Client: A lone tyrosine sits among the aliphatic and charged side chains of this site on a bacterial four helix bundle protein. What suits such a surface?

The target is: MVLRVEDLEIYRMAEELSDIVWDICIKWDYFPKSTTGKQLVRSADSISANLSEGHGRFHFKERINFCYFARGSLEETKVWVAKAKRRNLIPEDHTRLTQLLDELPIKLNAYIKSIRNAYDKNRY

The starting minibinder, 65 residues long, is: MEEKVEELAKKIEGASDKEIFDALLEFYQSTGLSLEEYVEAMKKARKLFNDSVIDILAGVVELIQ

The predicted pose of the binder on its target:
Amino acid sequence: MVLRVEDLEIYRMAEELSDIVWDICIKWDYFPKSTTGKQLVRSADSISANLSEGHGRFHFKERINFCYFARGSLEETKVWVAKAKRRNLIPEDHTRLTQLLDELPIKLNAYIKSIRNAYDKNRY
Amino acid sequence: MEEKVEELAKKIEGASDKEIFDALLEFYQSTGLSLEEYVEAMKKARKLFNDSVIDILAGVVELIQ
């Protein structure tokens, strides 16, 4: 309530990544859209979805697990972006997409550390 | 308050994630603000901080709540 998931920089960046992925994939021909696009959109959308679900959890263990699910979805998104680039579906030098994929893991780890640190301080 | 937040921002510039966490918690404890007032003050001062500070604040708020 006090700090909403929408206030988090990692959430805002994940939502932007989802929008970029959608805008790219929706323009593709049917075959790449229904194969590569389907997987890429799903994995990208899962990043913010998992962050939001974890934010609503009562127990620290569940919250941390959803953070790890988000990190896993980010890694999968990187794989599908790489495939899309090799398939000439995304330009190799898409600047903003590359920035988000490089920066999100770092910021997500900072968020995870902060949640873990809160748990550790509660044990003392 | 604005001056205190600016001093906080200078204090944590270049700090590790753990140092930022601890400084944010100490700041809350020192000001006597309600949690809501504290979070609003930090959100209003977002531009003074690097991008990770609000994400680290999430853990601090979790600890306080």

Consultant: Every structure and outcome here is a computed prediction, with no experimental check. The binder's helix 4 lies against target Glu9, Ile10, Tyr111, Ser114 and Ala118, with further contacts from helices 2 and 3. Each variant is made from, and compared with, the best design so far, called the reference.

Client: What does Ile56Asn do in helix 4?

Consultant: Predicted affinity is much lower. Binder Ile56 rests against target Ser114, whereas the variant cannot be placed reliably, leaving its contacts unknown. A polar amide probably substitutes poorly for that nonpolar packing.

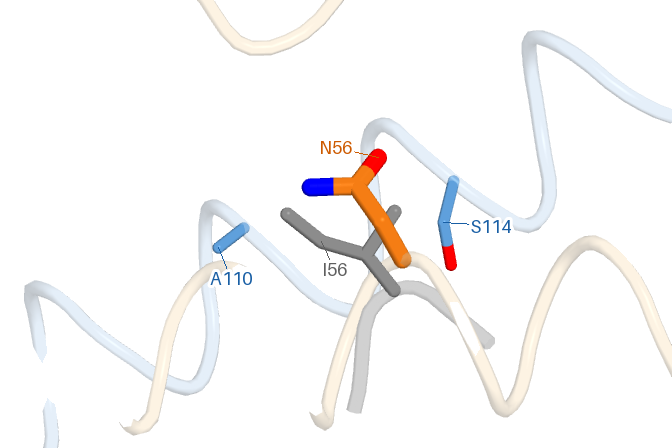
Ile56Asn is overlaid on the reference pose near target Ala110 and Ser114, with the old side chain gray, the new orange and the target's residues blue. Dashes in these pictures mark polar contacts in a single prediction; the text follows the consensus of the predictions, so the two can differ.

Client: And Leu35Phe in helix 3, with Leu57Phe and Ala58Val in helix 4?

Consultant: The calculation strongly disfavors them. In the reference, these positions respectively meet target Val2, graze Leu3 and touch Tyr111. All three grow and no dependable binding mode emerges, but the responsible change is unclear.

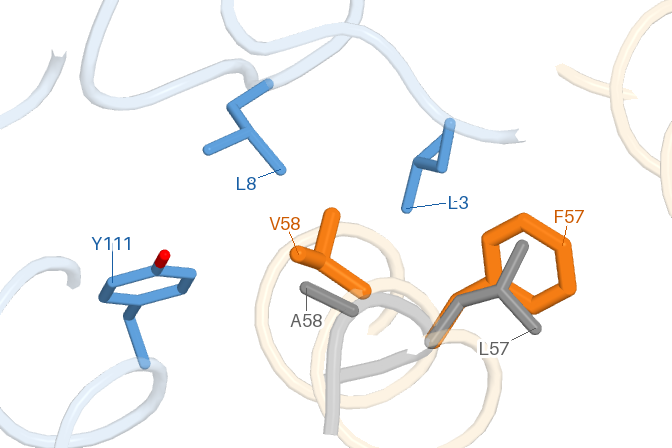
Ala58Val and Leu57Phe are overlaid on the reference pose beside target Leu3, Leu8 and Tyr111.

Client: How about Arg46Trp with Ala58Ser?

Consultant: The pair is predicted to diminish binding sharply. Binder Arg46, in helix 3, forms a salt bridge with target Glu9 and a hydrogen bond to the Asp7 backbone. Tryptophan removes that charge, while serine adds polarity where alanine meets target Tyr111. Either might explain the uncertain placement.

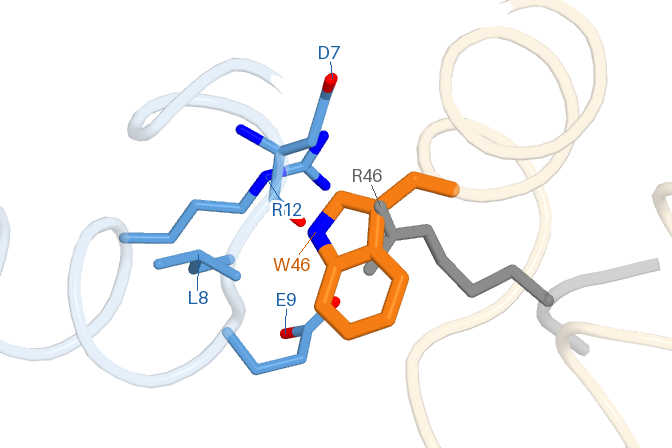
Arg46Trp is overlaid on the reference pose near target Asp7, Glu9 and Arg12.

Client: What about Asp22Tyr and Gln65Met?

Consultant: Predicted affinity is lower. Helix 2 gives up the carboxylate that pairs with target Lys121, and the variant has no trustworthy pose. The binder's terminal Gln65 only brushes target Val2, so the charge loss is the likelier cause, though it is not isolated.

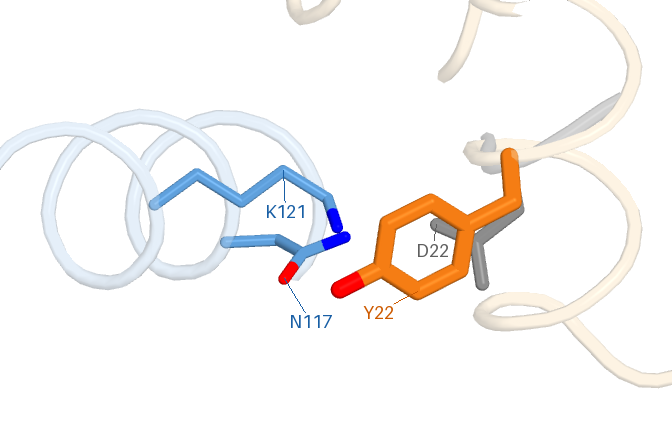
Asp22Tyr is overlaid on the reference pose near target Asn117 and Lys121.

Client: What happens with Glu62Leu in helix 4?

Consultant: The modelled interface improves greatly, and this becomes the reference. The glutamate touches target Phe60 and Ala118 and forms a salt bridge with Arg63. Leucine lies against Arg63 and Ala118, while binder Val39 gains contact with target Leu3. This patch apparently prefers an uncharged partner: arginine offers a hydrocarbon stem as well as a charge, and partly burying a carboxylate is costly.

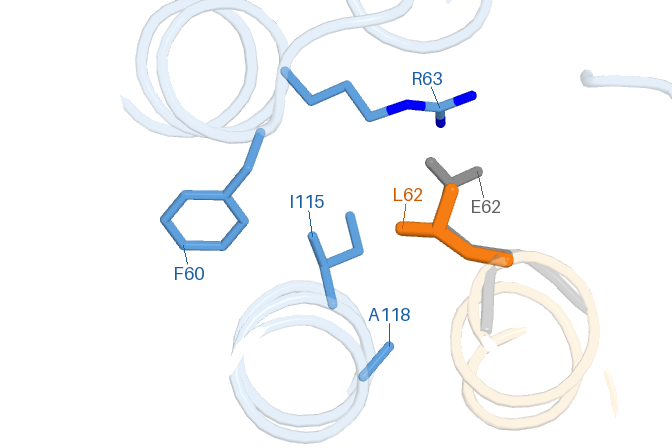
Glu62Leu is shown with target Phe60, Arg63, Ile115 and Ala118.

Client: And Arg46Phe, Asp51Pro and Ser52His together?

Consultant: They are predicted to boost binding, and all carry forward. Binder Phe46 has no lasting target contact. In helix 4, Pro51 keeps touching target Glu9, shedding aspartate's repulsion with it but also a salt bridge to target Lys107. Binder His52 gains a backbone hydrogen bond with Glu9. Elsewhere, binder Lys47 pairs with target Asp7, while binder Asp17 loses its bridge to target Lys113. Relieving repulsion may help, but the changes cannot be credited separately.

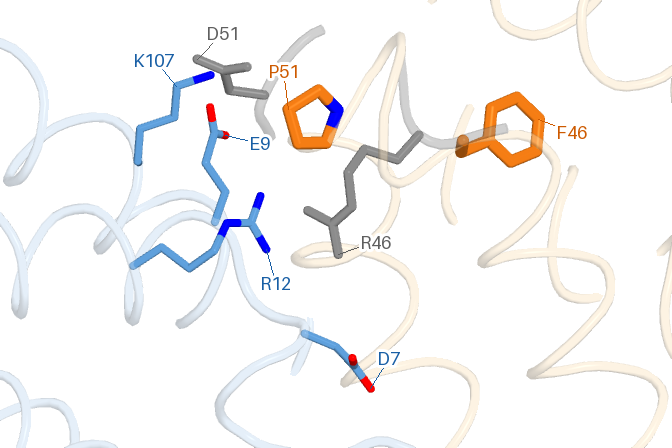
Asp51Pro and Arg46Phe are shown with target Asp7, Glu9, Arg12 and Lys107.

Client: What follows from Asp22Asn, Lys43Ser and Lys47Leu?

Consultant: The modelled interface deteriorates badly. Both helix 3 lysines form salt bridges with target Asp7; serine loses steady contact, and leucine merely touches it. Binder Asn22 retains a hydrogen bond to target Lys121 in place of a salt bridge. The binder shifts, losing backbone hydrogen bonds with target Ser114, which suggests the charge pairs together help position it.

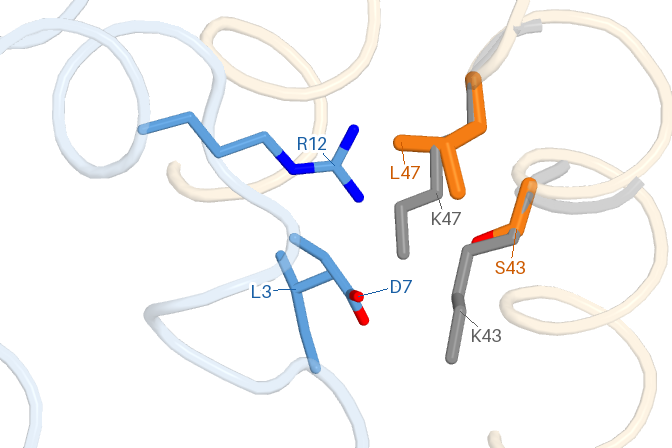
Lys47Leu and Lys43Ser are shown with target Leu3, Asp7 and Arg12.

Client: How does Gly59Tyr fare?

Consultant: It is heavily disfavored by the calculation. Binder Gly59, in helix 4, makes a backbone hydrogen bond with target Ser114, and with tyrosine no convincing complex forms. The helices probably approach too closely here to admit a ring.

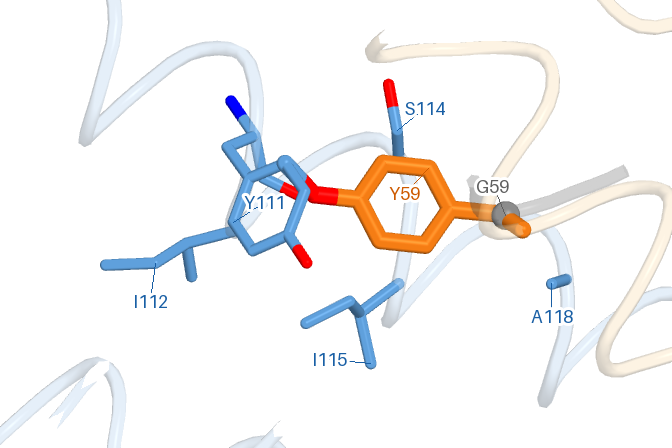
Gly59Tyr is shown with target Tyr111, Ser114, Ile115 and Ala118.

Client: What about Phe21Met, Leu25His and Pro51Asp?

Consultant: Predicted affinity is far lower. In helix 2, Phe21 spreads across target Ser114, Asn117, Ala118 and Lys121, while Leu25 hardly reaches Lys121. Losing the flat ring could hurt, as could restoring an acid beside target Glu9, but the variant's placement is too uncertain to tell.

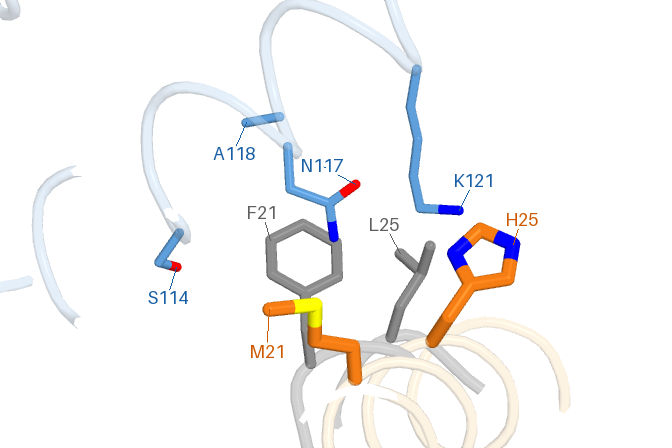
Phe21Met and Leu25His are overlaid on the reference pose near target Ser114, Asn117, Ala118 and Lys121.

Client: And Asp17Glu, Lys43Phe and Leu63Ile?

Consultant: These are predicted to diminish binding greatly. Binder Asp17 only skims target Ala110, but Lys43 pairs with target Asp7, and Leu63 in helix 4 meets target Ala118, Lys121 and Asn122. With no reliable pose, the lost charge and isoleucine's branching near the backbone both remain suspects.

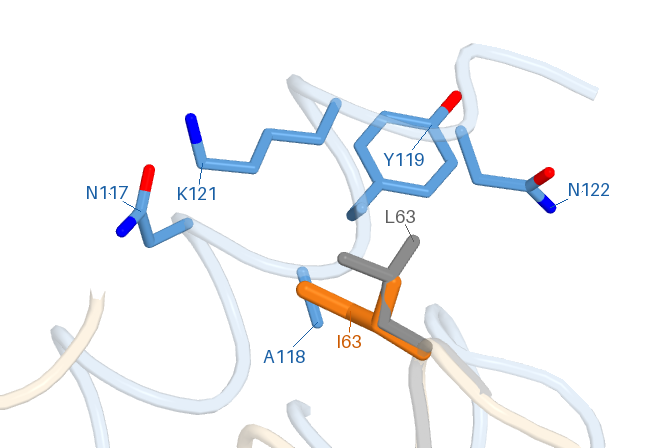
Leu63Ile is overlaid on the reference pose near target Ala118, Lys121 and Asn122.

Client: What do Ile54Val, Leu57Arg and Leu62Tyr do to helix 4?

Consultant: The calculation disfavors them by a wide margin. Valine shortens a side chain touching target Asp7 and Leu8, arginine brings charge near target Leu3, and tyrosine adds bulk by target Phe60, Arg63 and Ile115. No clear pose emerges to separate these effects.

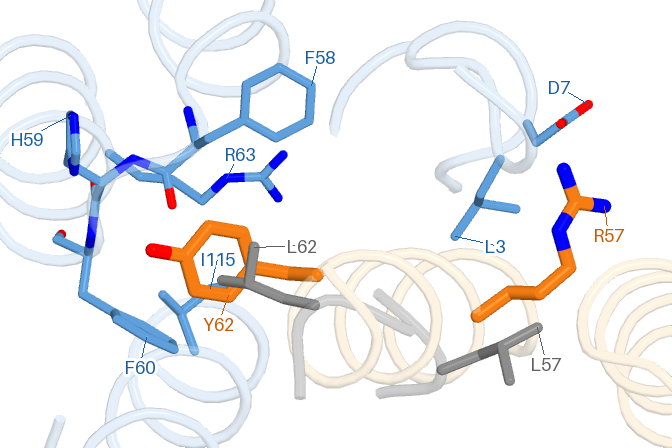
Leu62Tyr and Leu57Arg are overlaid on the reference pose near target Leu3, Phe60, Arg63 and Ile115.

Client: How about Asp17Trp with Ala58Phe?

Consultant: Predicted affinity is higher, making this the reference. Where alanine meets only target Tyr111, binder Phe58 also reaches target Leu3, Arg4, Asp7, Leu8 and His55, apparently filling a hollow. In helix 2, Trp17 replaces a marginal contact by lying across target Lys113, Ser114 and Asn117. Either ring or both may supply the gain, which comes despite binder Asp22 losing its bridge to target Lys121.

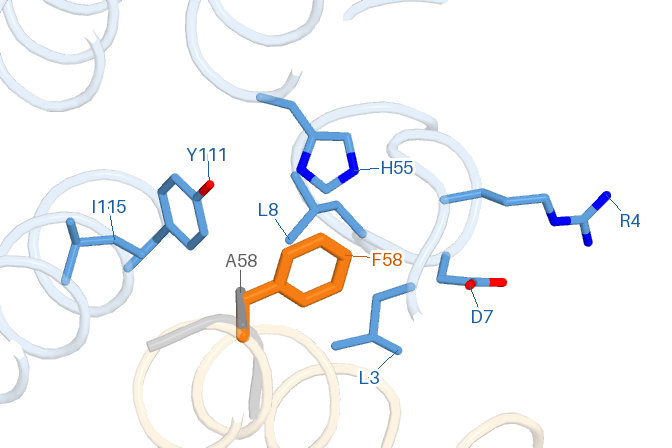
Ala58Phe is shown with target Leu3, Arg4, Asp7, Leu8, His55 and Tyr111.

Client: And His52Ser with Leu62Tyr?

Consultant: Predicted affinity is essentially unchanged, so the reference stays. Serine keeps the backbone hydrogen bond with target Glu9. Tyrosine retains contact with target Arg63, trades Ile115 for Phe60 and Ala118, and hydrogen bonds to the backbone of the target's own Phe58 and Phe60. It seems tolerated, pointing tentatively to Ile54Val or Leu57Arg in the earlier variant containing it.

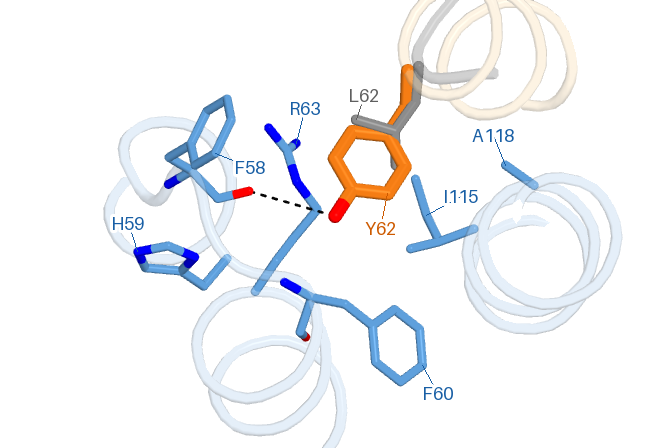
Leu62Tyr is shown with target Phe58, Phe60, Arg63 and Ala118.

Client: What comes of Leu57Ala, Val61Ser and Leu63Phe?

Consultant: The modelled interface deteriorates markedly. Binder Leu57 and Val61 both cover target Leu3, which their smaller replacements scarcely reach. Binder Phe63 keeps leucine's contacts and adds a backbone hydrogen bond with target Asn122, but some links to target Asp7 and Glu9 disappear. Uncovering Leu3 is a plausible cause, though the new ring may contribute.

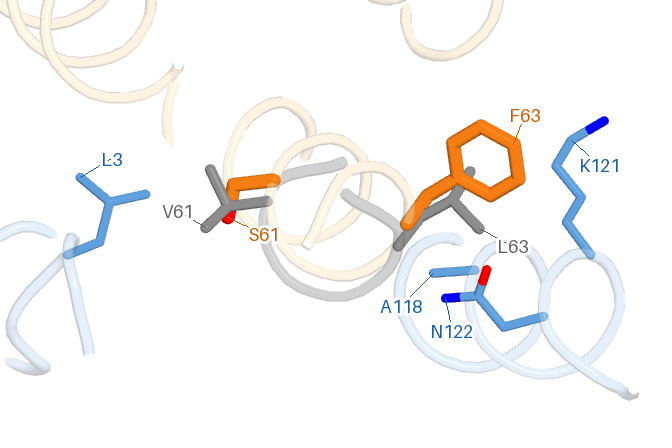
Leu63Phe and Val61Ser are shown with target Leu3, Ala118, Lys121 and Asn122.

Client: What about Phe21Leu, Ile54Val and Asp55Arg?

Consultant: They are predicted to diminish binding severely. Binder Asp55, in helix 4, hydrogen bonds to the backbone of target Glu9 and Ile10, an acceptor role arginine's side chain cannot fill. The other changes trim side chains facing target Ala118 and Asp7, so the lack of a settled pose may have several causes.

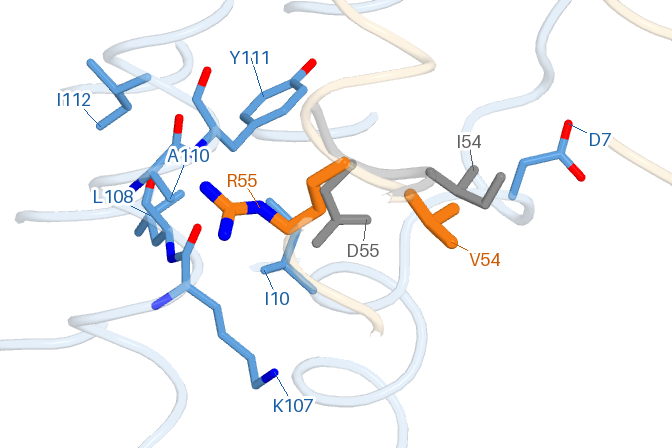
Asp55Arg and Ile54Val are overlaid on the reference pose near target Asp7, Ile10 and Tyr111.

Client: And Asp55Pro with Leu57Met?

Consultant: Predicted affinity is much lower. Proline removes the carboxylate that holds the target backbone and may distort helix 4. Methionine beside target Leu3 looks milder, though the variant's contacts cannot be established.

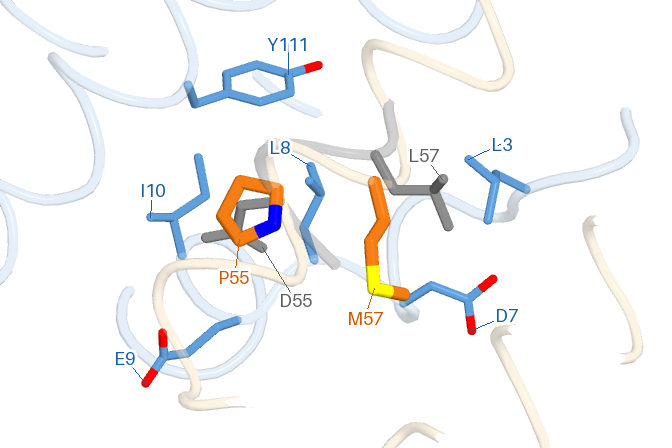
Asp55Pro and Leu57Met are overlaid on the reference pose near target Leu3, Glu9 and Ile10.

Client: What if Asp55Pro comes with Phe58Ala?

Consultant: That pair is strongly disfavored by the calculation. It removes both the carboxylate and the ring beside target Tyr111, leaving no credible pose. Every variant replacing binder Asp55 fares poorly, although none changes it alone.

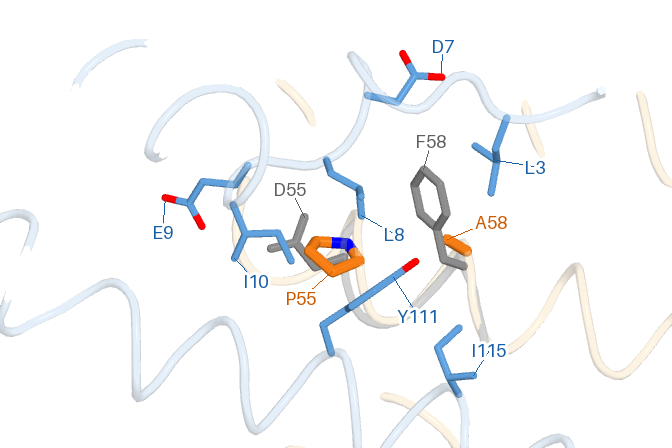
Phe58Ala and Asp55Pro are overlaid on the reference pose near target Leu8, Glu9, Ile10 and Tyr111.

Client: Which design comes out best overall?

Consultant: The one carrying Asp17Trp, Arg46Phe, Asp51Pro, Ser52His, Ala58Phe and Glu62Leu. Its predicted affinity is far higher than the starting design's, and its interface is modelled with confidence.

Its sequence is: MEEKVEELAKKIEGASWKEIFDALLEFYQSTGLSLEEYVEAMKKAFKLFNPHVIDILFGVVLLIQ

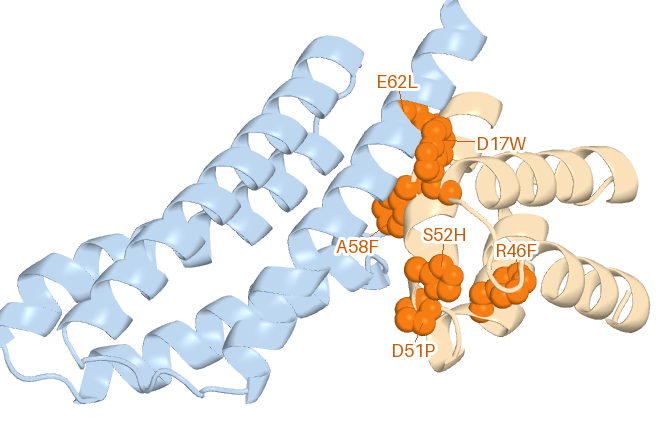
The final complex is shown with the target pale blue, the binder pale orange and side chains that differ from the start as orange spheres.

Client: So what does this target want from a binder?

Consultant: The predictions favor a closely fitted helix 4. Single changes give the clearest evidence: nonpolar Ile56 and tiny Gly59 against target Ser114, and leucine over glutamate at position 62, beside target Arg63.

Combined changes suggest the rest. The binder appears to benefit from Asp55 bonding to the target backbone, Phe58 beside target Tyr111, and Leu57 and Val61 covering target Leu3. Aromatic rings at binder positions 17 and 21 lie along the target helix bearing Asn117, while lysines at 43 and 47 complement target Asp7.

The predictions argue against bulk at binder position 59 and polarity at 56 and, less directly, against replacing Asp55, shrinking the side chains over target Leu3 or stripping away those lysines.